Target: L,D-transpeptidase from the Rhizobium/Agrobacterium group

Target sequence: MKNLRILTVLSVLFVAGAAQAAGHPVRWVGDQAPGTIVILTEARRLYHVQDDGTAMSYPIAVGKEGAQWKGTTSVVRKAKWPDWRPTPSMRAKDASLPQIVPGGPGNPLGARALYLDQGLLRIHGNNKDSSIGKAASSGCFRMFNEDVEELYGVVQPGTVVIVGD

Starting minibinder sequence: SAEELAKELIDFLESFLEYYEDKGNKEYAEIVRRIINRLKSYLKAGEIEELRELAEKVRKAYLYASDDDEFIAFLKSLL

All structures here were modelled, so every effect on binding is a prediction rather than a measurement.

## Candidate 1

On this prediction, D11->E/L63->W made binding weaker. Neither this candidate nor the starting design had a dependable placement on the target, so contacts could not explain the result of these changes in helices 1 and 3. The starting design remained the template, the best design so far.

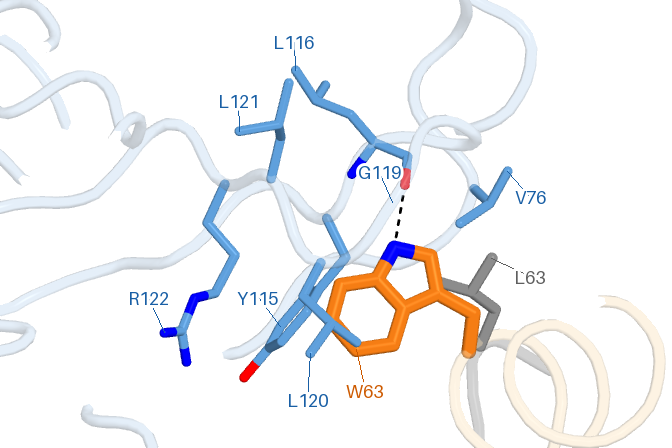
L63->W near target Y115, L120 and R122, with the old side chain gray, the new one orange and target residues blue. Only one of the repeated predictions is pictured each time, with dashes for its possible hydrogen bonds; the discussion ignores those that don't recur across predictions.

## Candidate 2

With S15->A/A73->S installed, the design was predicted to be a superior binder, and it took a defined position on the target. A15 in helix 1 lightly touched target R85 through P88, while S73 in helix 4 made no lasting contact. A small nonpolar side chain may have suited that proline-rich stretch, though neither substitution was tested alone. Both entered the template.

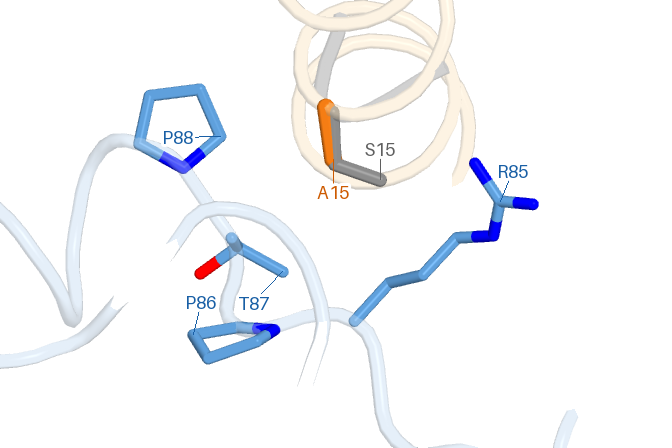
S15->A beside target R85, P86, T87 and P88.

## Candidate 3

For this binder, D11->E/Y19->F was expected to hinder binding. In the template's helix 1, D11 hydrogen-bonded to target T87 and S89, and Y19 grazed target R85, Q99 and I100. With the acid lengthened and the tyrosine hydroxyl removed, placement became uncertain, and either change could have been responsible. The template was kept.

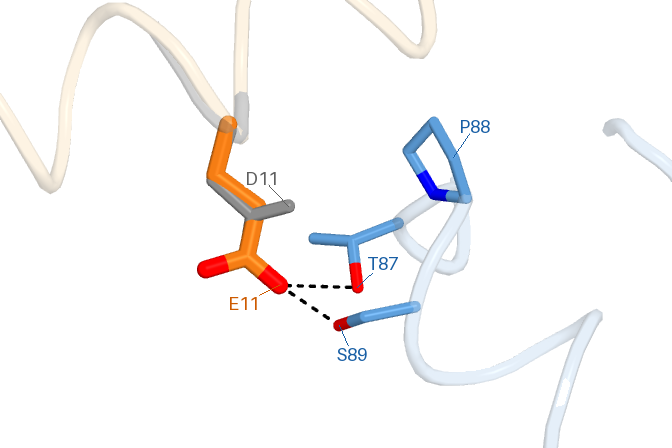
D11->E beside target T87, P88 and S89.

## Candidate 4

Modelling placed F16->D/A65->D far below the template. F16 in helix 1 had rested against target R85, and loop residue A65 had brushed target R77. Although aspartate can pair with arginine, no reliable complex emerged, perhaps because the phenyl ring's packing was lost. Both substitutions were dropped.

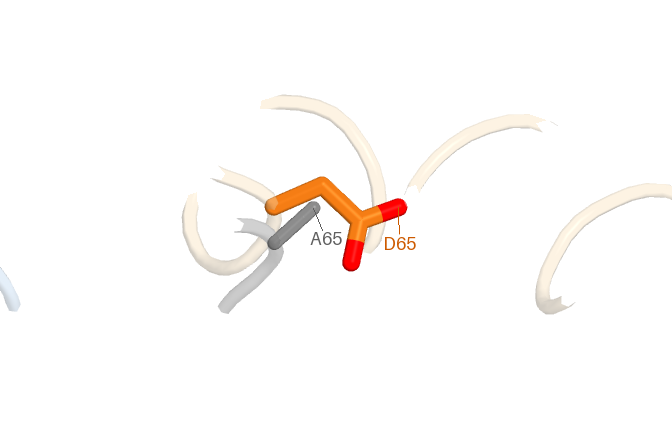
A65->D overlaid on the template's pose, with no target residue near enough to draw.

## Candidate 5

The computed effect of R59->K/L63->F on affinity was strongly detrimental. In helix 3, R59 had formed a salt bridge with target D117 and a hydrogen bond to the target's G119 backbone, while L63 lay against target V76 and Y115. The candidate lacked a settled pose and was discarded. Lysine may have failed to reproduce arginine's branched bonding, but phenylalanine could also have contributed.

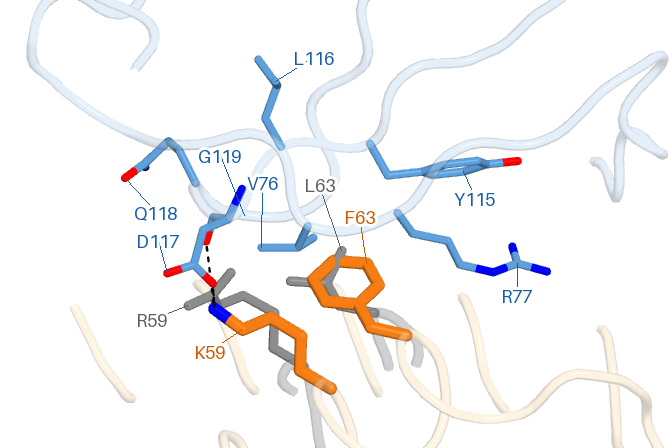
R59->K/L63->F with target V76, Y115, D117 and G119.

## Candidate 6

Per the model, E18->K/Y64->N probably impaired recognition severely, leaving no clear binding position. E18 in helix 1 had paired with target R91, and Y64 in helix 3 had packed against target V76. Charge repulsion and lost aromatic packing were both plausible causes. The template stood.

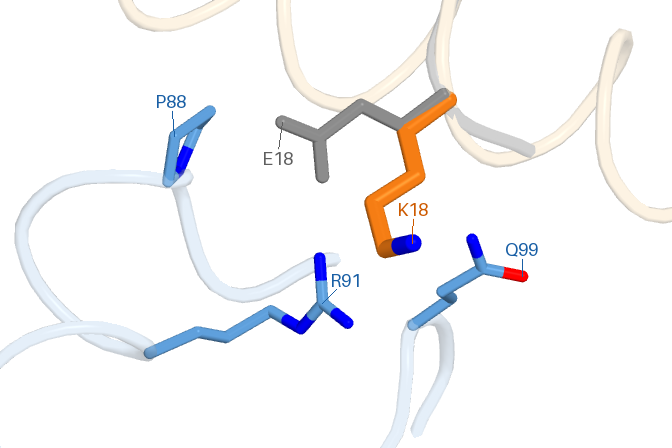
E18->K overlaid on the template's pose, near target P88, R91 and Q99.

## Candidate 7

L9->K/A15->V was predicted to make binding much weaker. In helix 1, L9 had made a hydrophobic contact with target L120, and A15 sat by target R85 through P88. Lysine likely suited its leucine neighbour poorly, and branched valine may have crowded the target loop. The candidate could not be placed reliably and was set aside.

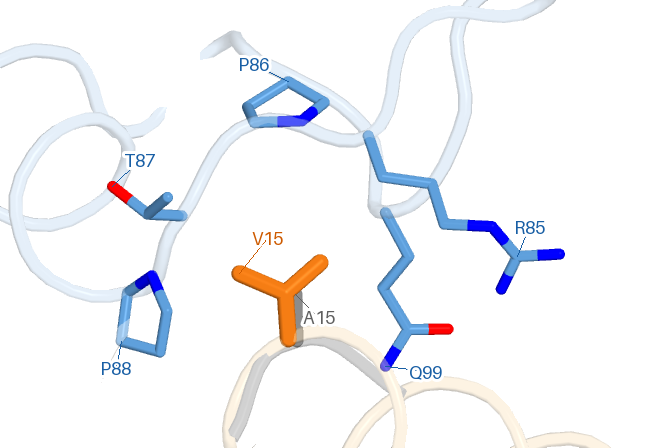
A15->V overlaid on the template's pose, near target R85 through P88 and Q99.

## Candidate 8

With V32->A/L63->W installed, the design was modelled as a superior binder. Position 32 in helix 2 stayed off the interface. W63 kept leucine's backbone hydrogen bond to target R77 and its packing against target Y115. It traded target V76 for L120, L121 and R122, and hydrogen-bonded to the target backbone at L116 and L121.

Elsewhere, binder Y64 gained a hydrogen bond to target D117 and A15 settled against target R85 and P88, while binder F12, E14 and F16 lost packing contacts. The indole, a broad ring with a hydrogen-bond donor, was the likelier source of the gain, although candidate 1 suggested that its value depended on the surrounding sequence. Both substitutions were carried forward.

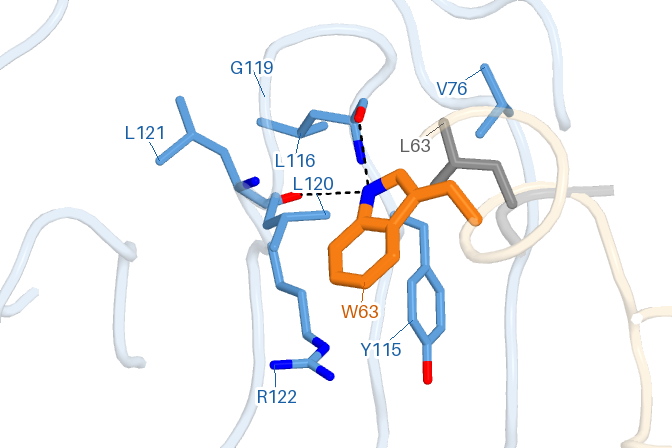
L63->W among target Y115, L116, L120, L121 and R122.

## Candidate 9

For this binder, L9->Q/R59->M was computed to hinder binding greatly, and no trustworthy pose remained. Glutamine put a polar group where L9 had met target L120, and methionine could not replace R59's salt bridge to target D117. Either loss could have explained the result, and neither substitution was kept.

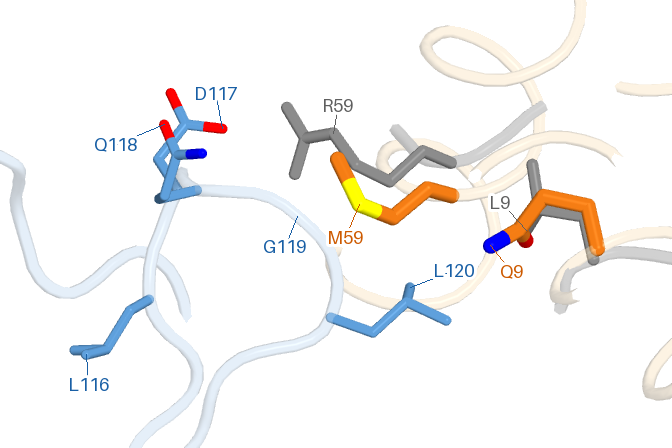
L9->Q/R59->M overlaid on the template's pose, near target D117, G119 and L120.

## Candidate 10

The prediction put Y28->K/E47->N above the template. Neither position 28 in helix 2 nor loop position 47 touched the target consistently, before or after, so contacts did not explain the gain. This candidate became the template.

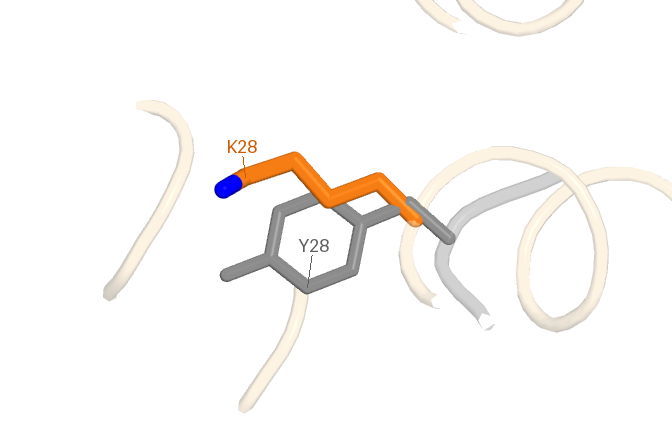
Y28->K, with no target residue close enough to show.

## Candidate 11

The expected effect of A2->V/L17->R on affinity was essentially none. Both helix 1 positions remained without stable target contacts. Binder E14 picked up packing against target P88 to no evident benefit, and the template was unchanged.

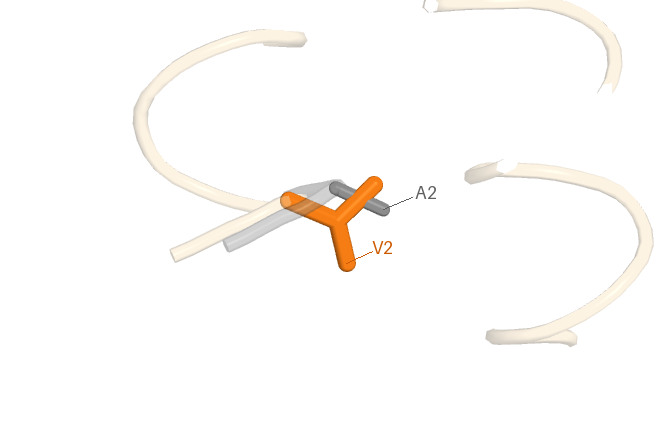
A2->V, with no target residue within drawing range.

## Candidate 12

Per the model, I35->A/R52->E probably enhanced recognition. These positions, in helices 2 and 3, held no persistent target contact in either design. An effect on the binder's fold or overall charge was possible, but the contacts offered no explanation. Both substitutions joined the template.

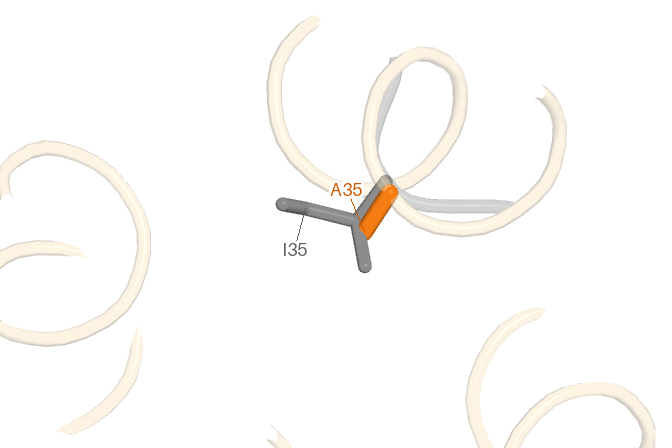
I35->A, with no target residue near enough to appear.

## Candidate 13

On this prediction, F12->E/D68->P made binding weaker. In helix 1, E12 packed against target T87, which F12 had only skimmed, but proline in helix 4 removed D68's salt bridge to target R85. Binder Y19 also lost its packing on target Q99 and I100. New packing by binder E14, F16 and E18 apparently did not compensate, and the template was retained.

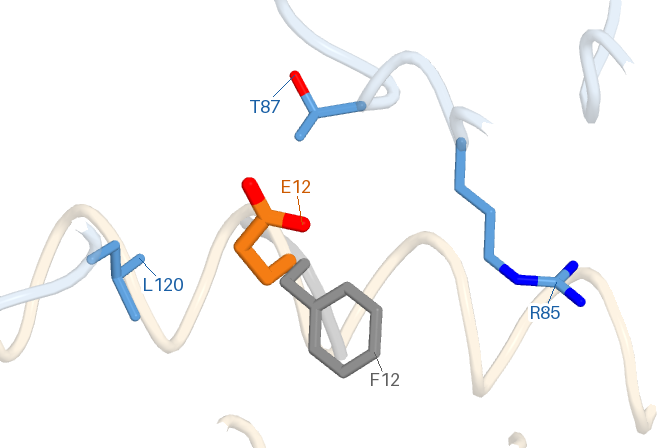
F12->E with target R85, T87 and L120.

## Candidate 14

With L5->M/E18->R installed, the design was predicted to be a far inferior binder, with no dependable pose. L5 in helix 1 had only grazed target G119 and L120, whereas E18 had formed a salt bridge with target R91. As in candidate 6, a positive charge facing that arginine was a likely cause. The pair was rejected.

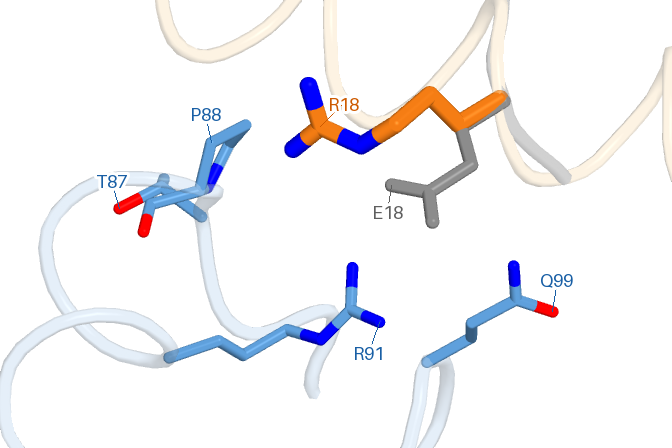
E18->R overlaid on the template's pose, near target P88, R91 and Q99.

## Candidate 15

For this binder, E18->Y/Y19->N was expected to hinder binding severely. Y18 packed against target Q99 but gave up the salt bridge to target R91. The smaller N19 scarcely reached target Q99, where Y19 had covered both Q99 and I100. Shifting the aromatic ring by one position seemingly made up for neither loss, and the template stayed.

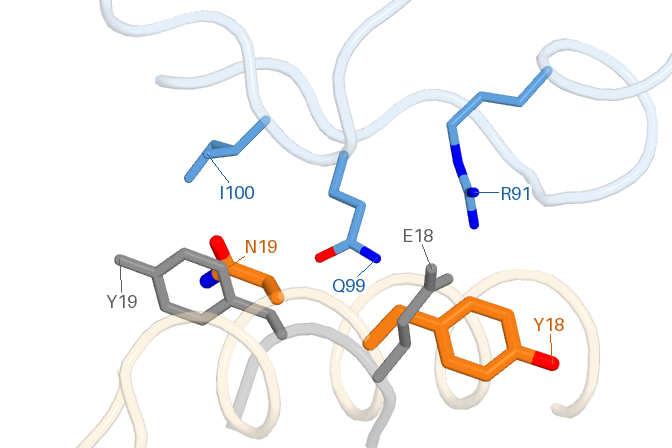
E18->Y/Y19->N with target R91, Q99 and I100.

## Candidate 16

Modelling placed D11->E/A45->S above the template. E11 kept the hydrogen bonds to target T87 and S89, apart from the one to the S89 backbone, and position 45 in helix 2 remained off the interface. These contacts did not account for the gain. D11->E had also appeared in unsuccessful candidates 1 and 3, so its partner substitution or the newer template may have mattered. Both substitutions were adopted.

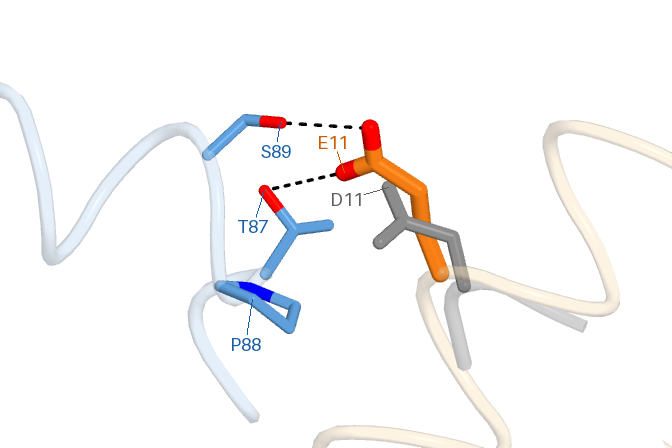
D11->E next to target T87, P88 and S89.

## Candidate 17

The computed effect of E8->Q/L79->Q on affinity was negligible. Q8 in helix 1 packed against target L120, which E8 had just brushed, and the binder's last residue had no regular target contact in either form. The added packing brought no apparent advantage, so neither substitution was kept.

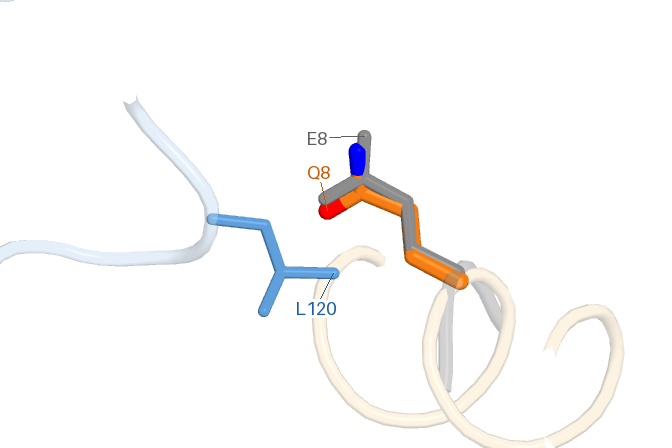
E8->Q beside target L120.

## Final design and target preferences

Candidate 16 was the best overall, with a confidently modelled interface and far better predicted binding than the start. It carried D11->E/S15->A/Y28->K/V32->A/I35->A/A45->S/E47->N/R52->E/L63->W/A73->S.

Final sequence: SAEELAKELIEFLEAFLEYYEDKGNKEKAEIARRAINRLKSYLKSGNIEELEELAEKVRKAYWYASDDDEFISFLKSLL

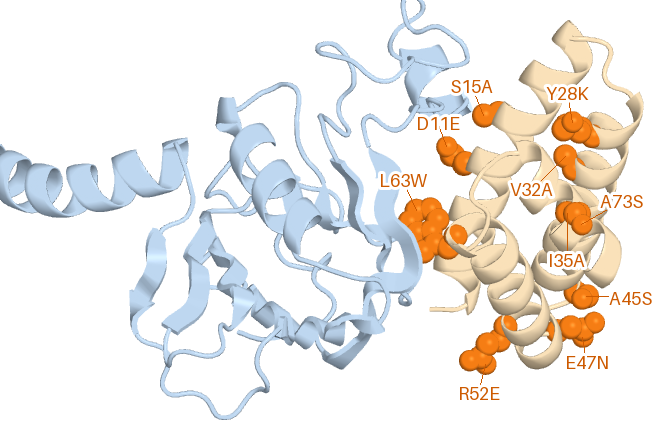
The final complex, with the target pale blue, the binder pale orange and side chains that differ from the start as orange spheres.

The predictions favored an interface carried mainly by binder helices 1 and 3, though paired substitutions left each residue's share an inference. Helix 1 did best with hydrophobic L9 against target L120, an acid at 11 bonding to target T87 and S89, and small A15 against target R85. It also used acidic E18 opposite target R91 and aromatic Y19 over target Q99 and I100.

In helix 3, the models favored R59 for target D117 and G119, W63 for packing and backbone bonds around target Y115, L116 and L120 through R122, and Y64 for target V76 and D117. Binder Y62 added packing on target L120, and acidic D68 in helix 4 paired with target R85.

The predictions argued against a positive charge at binder position 18, polar residues at 9, valine at 15, aspartate in place of F16 and A65, asparagine in place of Y19 or Y64, and giving up the salt bridges of E18, R59 or D68.